How can a nanobody hold a surface where nonpolar side chains and exposed backbone lie among charged residues? Burying the former favors association, but each polar group stripped of water needs a new partner. This site, made of strands, loops and flanking helices, belonged to an IPExxxVDY family protein from Chitinophagaceae, possibly a single domain of it. Every structure and binding outcome here was computed, not measured.

Target: MKLKLDVAEMAEEFFEDAHLMGIVAPIRDYQFCWHLNQHLRFRFRVNVDLEIQMTKKNRHYYFPIYEYQEPQLYRAHYLYRNQHDGEYLLPEFRHLDYIWLTKGENIQEGLITEIAQTIRSFNGVQLVVEMTNEKIRNKEHLIF

Starting nanobody: EVQLVESGGGLVQAGGSLRLSCVASGITIEDNAMAWYRQPPGNERDWVATIYNEYTWYADSVKGRFTVSRDNAKNTLYLQMNSLEPEDTATYYCWDYDSDIWGQGTLVTVSS

Predicted complex (target, then binder):
Amino acid sequence: MKLKLDVAEMAEEFFEDAHLMGIVAPIRDYQFCWHLNQHLRFRFRVNVDLEIQMTKKNRHYYFPIYEYQEPQLYRAHYLYRNQHDGEYLLPEFRHLDYIWLTKGENIQEGLITEIAQTIRSFNGVQLVVEMTNEKIRNKEHLIF
Amino acid sequence: EVQLVESGGGLVQAGGSLRLSCVASGITIEDNAMAWYRQPPGNERDWVATIYNEYTWYADSVKGRFTVSRDNAKNTLYLQMNSLEPEDTATYYCWDYDSDIWGQGTLVTVSS
Repeated sequence: MKLKLDVAEMAEEFFEDAHLMGIVAPIRDYQFCWHLNQHLRFRFRVNVDLEIQMTKKNRHYYFPIYEYQEPQLYRAHYLYRNQHDGEYLLPEFRHLDYIWLTKGENIQEGLITEIAQTIRSFNGVQLVVEMTNEKIRNKEHLIF
Repeated sequence: EVQLVESGGGLVQAGGSLRLSCVASGITIEDNAMAWYRQPPGNERDWVATIYNEYTWYADSVKGRFTVSRDNAKNTLYLQMNSLEPEDTATYYCWDYDSDIWGQGTLVTVSS
């Protein structure tokens, strides 16, 4: 017998010390991560253990997550691709290419602003916006 | 119901200026993430400019020539286009992030 998860409690706990951004950037994930690493001096790498898998109509969909754990800080960054094989991680946001999660302690407004402005300076980045939990209907899809 | 209605397009000589308007109804646009896109004849829709809170940013092809702004009292998004070039010829669309609604578009033709 499978335990039924309380999605609302899981989501509240997962997002308690978290900040979310949505990004429209028609740039391949490896190119985008390369730019992020160069300009922010981050070390995003795919974390194969965090891949999110979804099943819809007997088909399997896989959403890779790129991860960077800040050294000496209790803070990490996660970059999700929002699309795989025509399906969406957050289907209510079909126009987003990426979702950026910052999770951990001391997520200050200045940090988020600096990251967002750096991303906006990349050639071809069309949108970087804050996403609030109240507007995300499928936020459980982001939990790993 | 959310609607976005563009206007202000037309025929203009190269080097000229136009201001496009996008009037919103059914939403208040203050602080929203909104953008202008354009679709040149026979081509895909290209991003032009975005406004979000106090931040604006632009495609490289229009930076320095185009300015996006909004008038909250009129619930209207603007695109001021200066130093127009024939390559700016396109149908221009406004878009609202929160509603994911597009306007019908307004045609800009820049003649040489």

Numbering ran sequentially along each chain, without an antibody scheme. Each round edited the best design so far, called the reference.

Round 1 made Tyr97→Ser in the binder's CDR3, and the variant was predicted to underperform the reference by far. The tyrosine had rested against target Phe93, His95, Leu127 and Val129, whereas serine yielded no reliable pose. Its short polar side chain presumably could not cover this largely nonpolar patch.

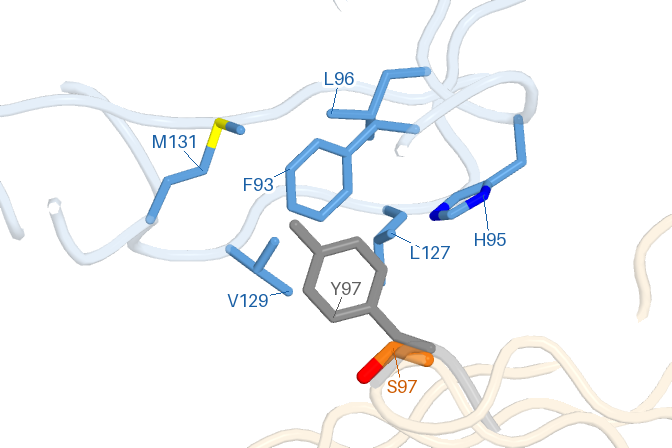
Tyr97→Ser overlaid on the earlier pose near target Phe93, His95, Leu127 and Val129, with the old side chain gray, the new one orange and target residues blue. Here and below, any dashes link polar atoms that lie close in one sampled model; the text goes by what most predictions agree on, which may be fewer bonds.

In round 2, with Tyr97→Val, predicted binding suffered badly. Again the complex could not be placed with confidence. Valine is hydrophobic but short and branched, so nonpolar character apparently needed the reach or flat face of a ring.

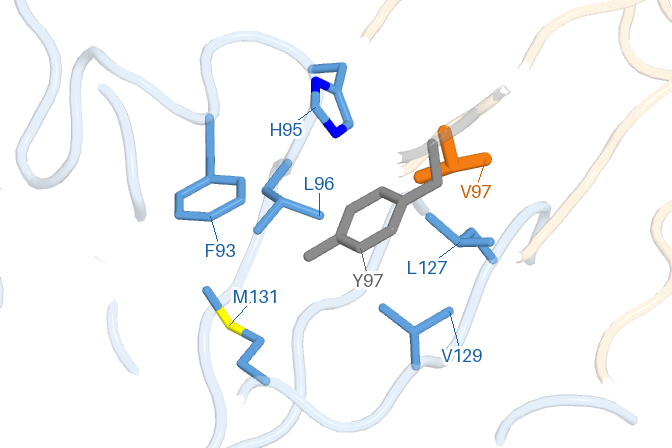
Tyr97→Val overlaid on the earlier pose near target Phe93, His95, Leu127 and Val129.

For Tyr55→Asp in CDR2, round 3's computed outcome was a large loss. The ring had leaned on Gln117 in a target helix, and no dependable pose emerged without it. This version of the binder may have relied on that contact, or tolerated the added charge poorly.

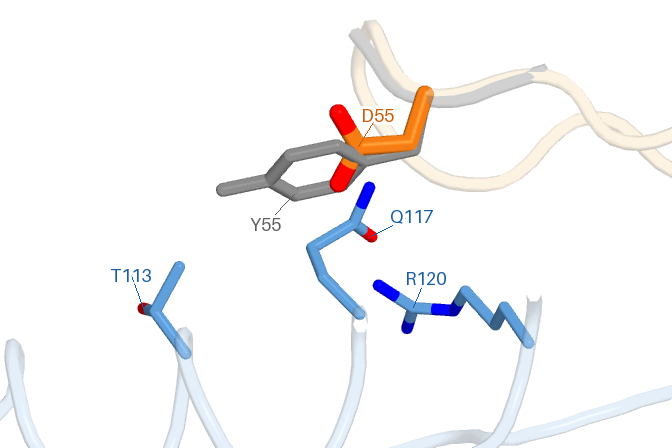
Tyr55→Asp overlaid on the earlier pose near target Thr113, Gln117 and Arg120.

Round 4's Tyr52→Glu, also in CDR2, seemed to hurt modelled binding. Tyrosine had touched target Val129 and hydrogen-bonded to the Glu130 backbone. Glutamate kept the Val129 contact and formed a salt bridge with target Arg120, but the backbone bond vanished, as did binder Trp47's contact with target Val125. An exposed ion pair, competing with water, probably could not repay those losses.

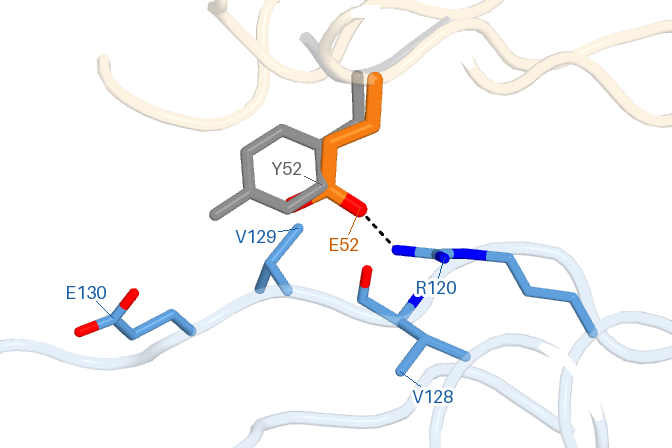
Tyr52→Glu near target Arg120, Val128, Val129 and Glu130.

In round 5, the sequence containing Trp57→Asn was predicted to bind more tightly. This CDR2 tryptophan had lain across target Arg120, Gln126 and Leu127 while hydrogen-bonding to the Val125 backbone. Asparagine gave up the packing but bonded to the backbones of both Val125 and Arg120. Although binder Trp47 lost target Val125, binder Ala33 and Thr50 now reached target Leu127, and Tyr52 reached Val128. The compact amide likely let its neighbors settle against the strand. This variant became the reference.

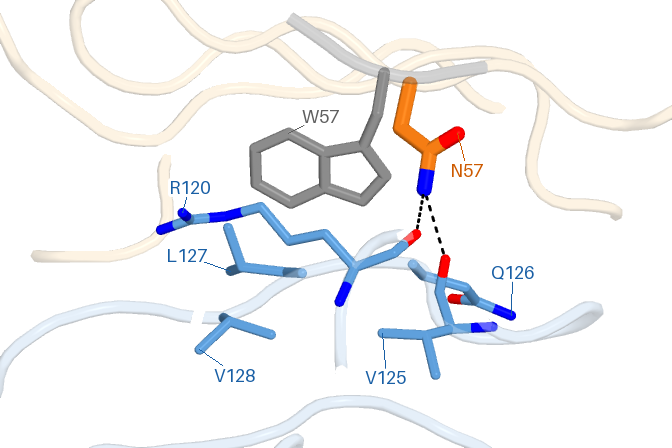
Trp57→Asn near target Arg120, Val125, Gln126 and Leu127.

Round 6 introduced Asp98→Pro in CDR3, which appeared to boost predicted binding. A salt bridge to target Lys135 gave way to packing against the same lysine. Binder Tyr37 gained a hydrogen bond and packing with target His95, and binder Asp100 met target Phe93, while Tyr97 drew away from His95, Leu96 and Leu127. Proline restricts the backbone and may have held the loop in a more useful shape. The edit joined Asn57 in the reference.

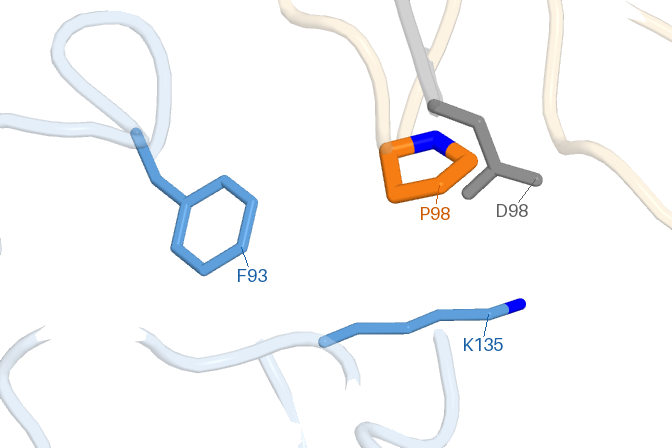
Asp98→Pro near target Phe93 and Lys135.

Carrying Tyr97→His, round 7's binder fell far short of the reference in predicted binding. Tyrosine had been seated on target Phe93 and Val129. Histidine instead touched target His95 and hydrogen-bonded to target Asp97, with the binder in a different pose. A smaller, more polar ring seemed unable to anchor the original arrangement.

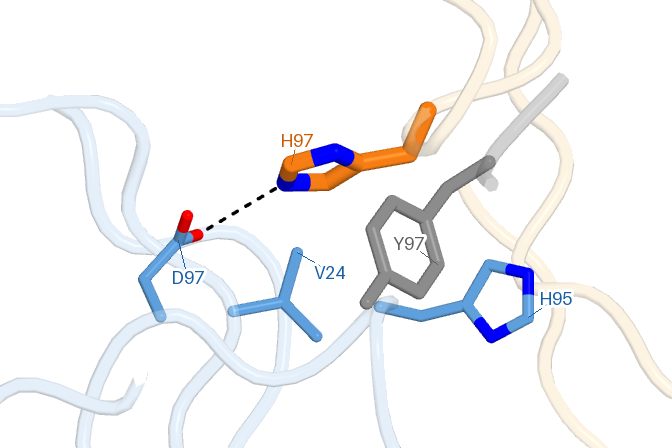
Tyr97→His near target Val24, His95 and Asp97, with the old binder overlaid on the new pose.

With Asn57→Tyr in round 8, computed binding worsened sharply. In place of asparagine's bond to the target Val125 backbone, tyrosine bonded to Arg120 and the Val128 backbone and lay against Arg120, Val125, Gln126 and Leu127. But the pose shifted, and binder Tyr37 lost its hydrogen bonds to target His95 and Gln126. Together with round 5, this suggested that a bulky ring here bought local contacts at the expense of the wider fit.

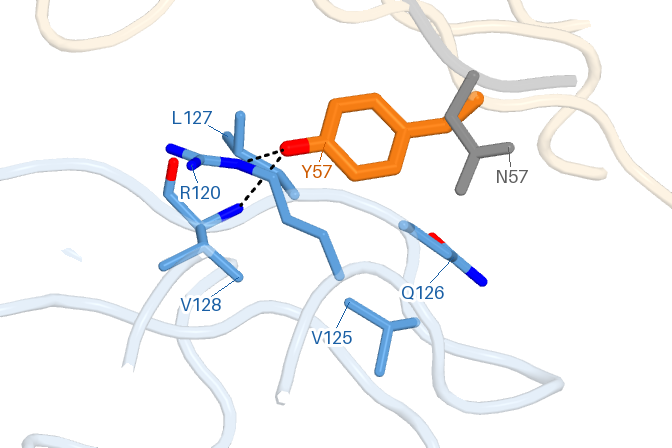
Asn57→Tyr near target Arg120, Val125, Gln126, Leu127 and Val128.

The predicted outcome of round 9, Thr56→Trp, was a wash. Neither residue at this CDR2 position kept a lasting contact with the target, so the added surface presumably had nothing to bury. Thr56 stayed.

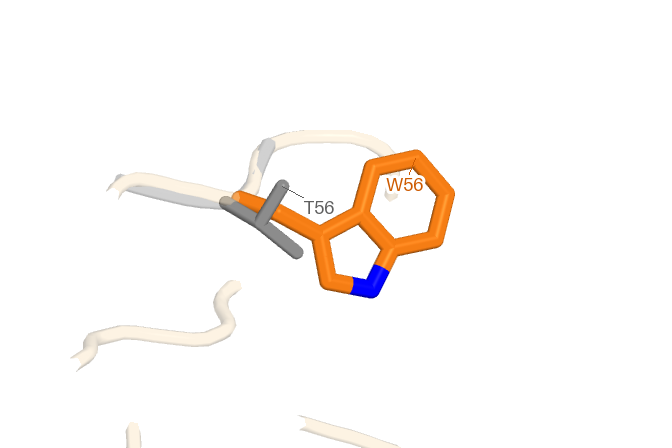
Thr56→Trp, with no target residue close enough to be drawn.

Round 10's Tyr55→Thr seemed to do little to modelled binding. In the current reference the tyrosine rested on target Arg120, while threonine made no consistent contact. The ring now looked dispensable, but the edit offered no gain and was set aside.

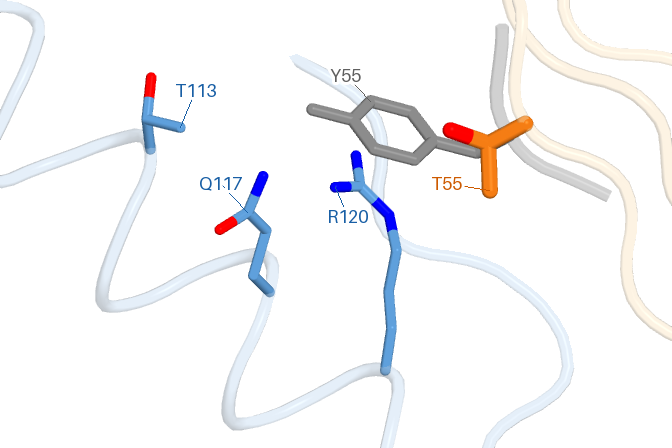
Tyr55→Thr near target Thr113, Gln117 and Arg120.

In round 11, the sequence with Asp100→Trp in CDR3 was expected to bind much more loosely. Aspartate had touched target Phe93 and hydrogen-bonded to the Arg94 backbone. Tryptophan spread over Phe93, His95 and Leu96 without that bond. Farther off, binder Thr50 lost target Leu127, and binder Tyr52 met Arg120 but lost its bond to the Glu130 backbone. Extra surface apparently could not make up for these backbone anchors.

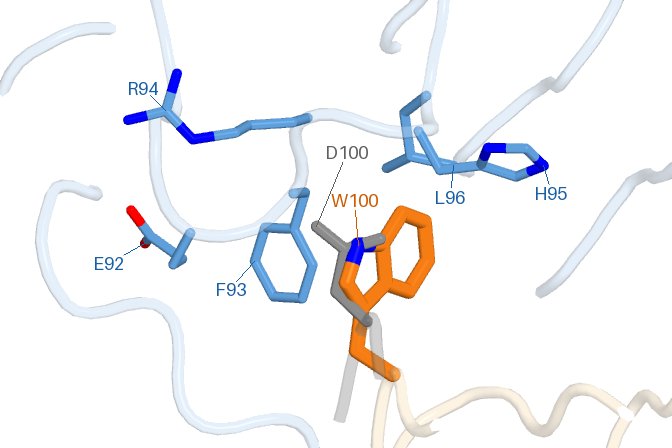
Asp100→Trp near target Phe93, Arg94, His95 and Leu96.

Round 12's Tyr97→Arg appeared to compromise predicted binding severely. The ring's seat on target Phe93 and Val129 was replaced by no credible pose. Arginine had length, but its flexible chain and charged tip probably suited the nonpolar patch poorly.

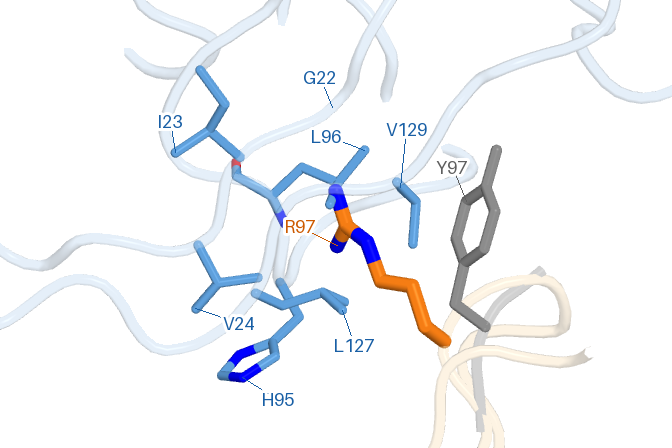
Tyr97→Arg overlaid on the earlier pose near target Val24, His95, Leu96, Leu127 and Val129.

Bearing Tyr97→Phe, round 13's binder roughly matched the reference in predicted binding. Phenylalanine retained target Phe93 and Val129 and also reached Leu96 and Met131. Set beside serine, valine, histidine and arginine, it implied that the benzene ring mattered and the hydroxyl was optional. Tyrosine was kept.

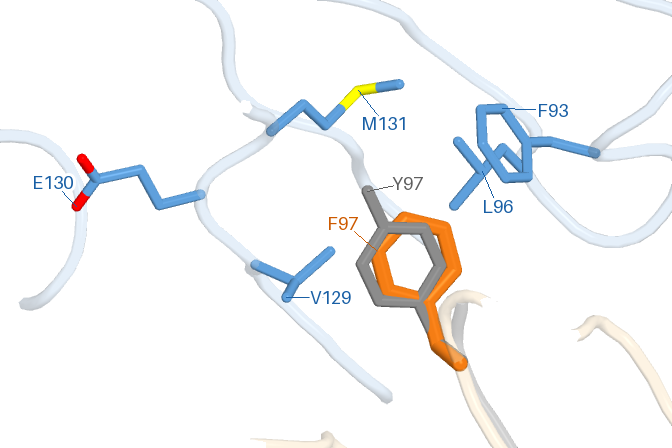
Tyr97→Phe near target Phe93, Leu96, Val129 and Met131.

With Asp100→Asn in round 14, computed binding suffered. Asparagine touched target His95, giving up Phe93 and the Arg94 backbone bond. Binder Tyr97 gained target Leu127 and Glu134, but Tyr37 lost its packing with His95 and Pro98 left Lys135. Since asparagine is close to aspartate in size, the carboxylate, a stronger hydrogen-bond acceptor, likely mattered, which also fitted the tryptophan result.

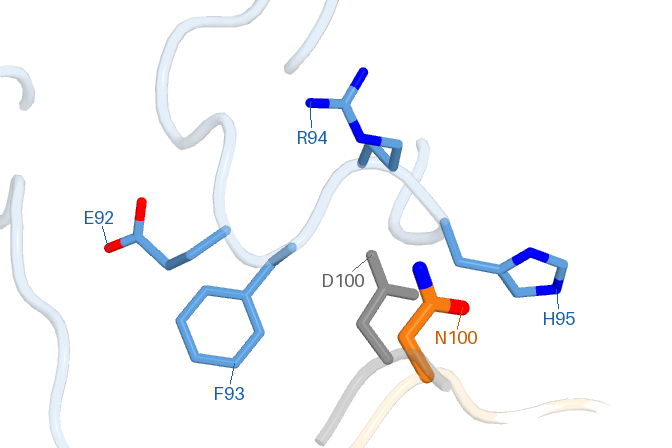
Asp100→Asn near target Phe93, Arg94 and His95.

Round 15 revisited Tyr55→Asp, and the predicted outcome was essentially a draw. Aspartate only grazed target Arg120, where tyrosine had rested, and binder Tyr52 gained target Leu127. The same edit had been very costly in round 3, so Asn57 and Pro98 may have made the interface less sensitive to this position, though the contacts did not establish why. The reference was unchanged.

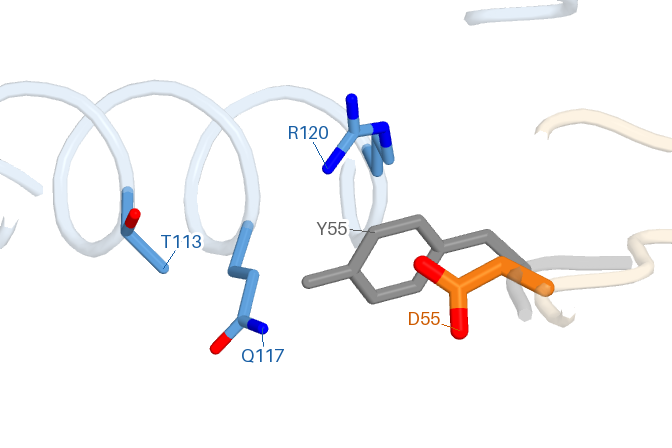
Tyr55→Asp near target Thr113, Gln117 and Arg120.

The best design carried Trp57→Asn + Asp98→Pro. It had a confidently modelled interface and was predicted to bind far better than the start.

Final nanobody: EVQLVESGGGLVQAGGSLRLSCVASGITIEDNAMAWYRQPPGNERDWVATIYNEYTNYADSVKGRFTVSRDNAKNTLYLQMNSLEPEDTATYYCWDYPSDIWGQGTLVTVSS

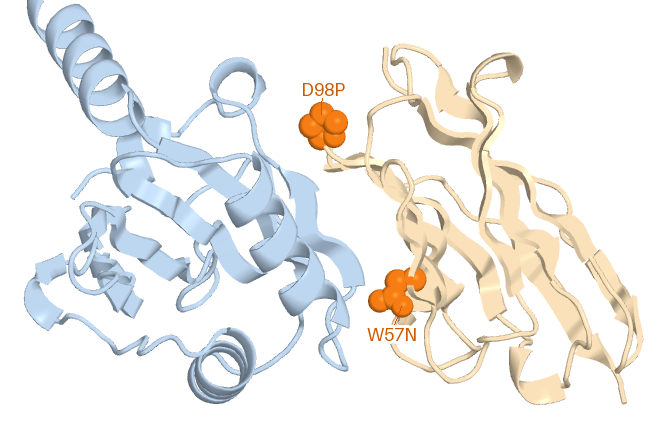
The final complex, with the target pale blue, the binder pale orange and the changed side chains as orange spheres.

The predictions favored a binder that paired with the target's exposed backbone while covering the nonpolar side chains beside it. Binder Thr50, Tyr52 and a compact Asn57 bonded to the backbones of target Gln126, Glu130 and Val125, respectively, and a carboxylate at binder position 100 engaged that of Arg94. Position 97 needed tyrosine or phenylalanine against target Phe93 and Val129, with proline preferred at 98 beside Lys135. Binder Tyr37, Trp47, Trp95 and Trp102 supplied aromatic contacts around target His95, Gln126 and Leu127, though they were never varied. Position 56 tolerated added bulk, and 55 accepted smaller residues in the improved design. The predictions argued against small, strongly polar or charged residues at 97, bulky rings at 57 or 100, a neutral amide at 100, and trading Tyr52's backbone bond for a salt bridge.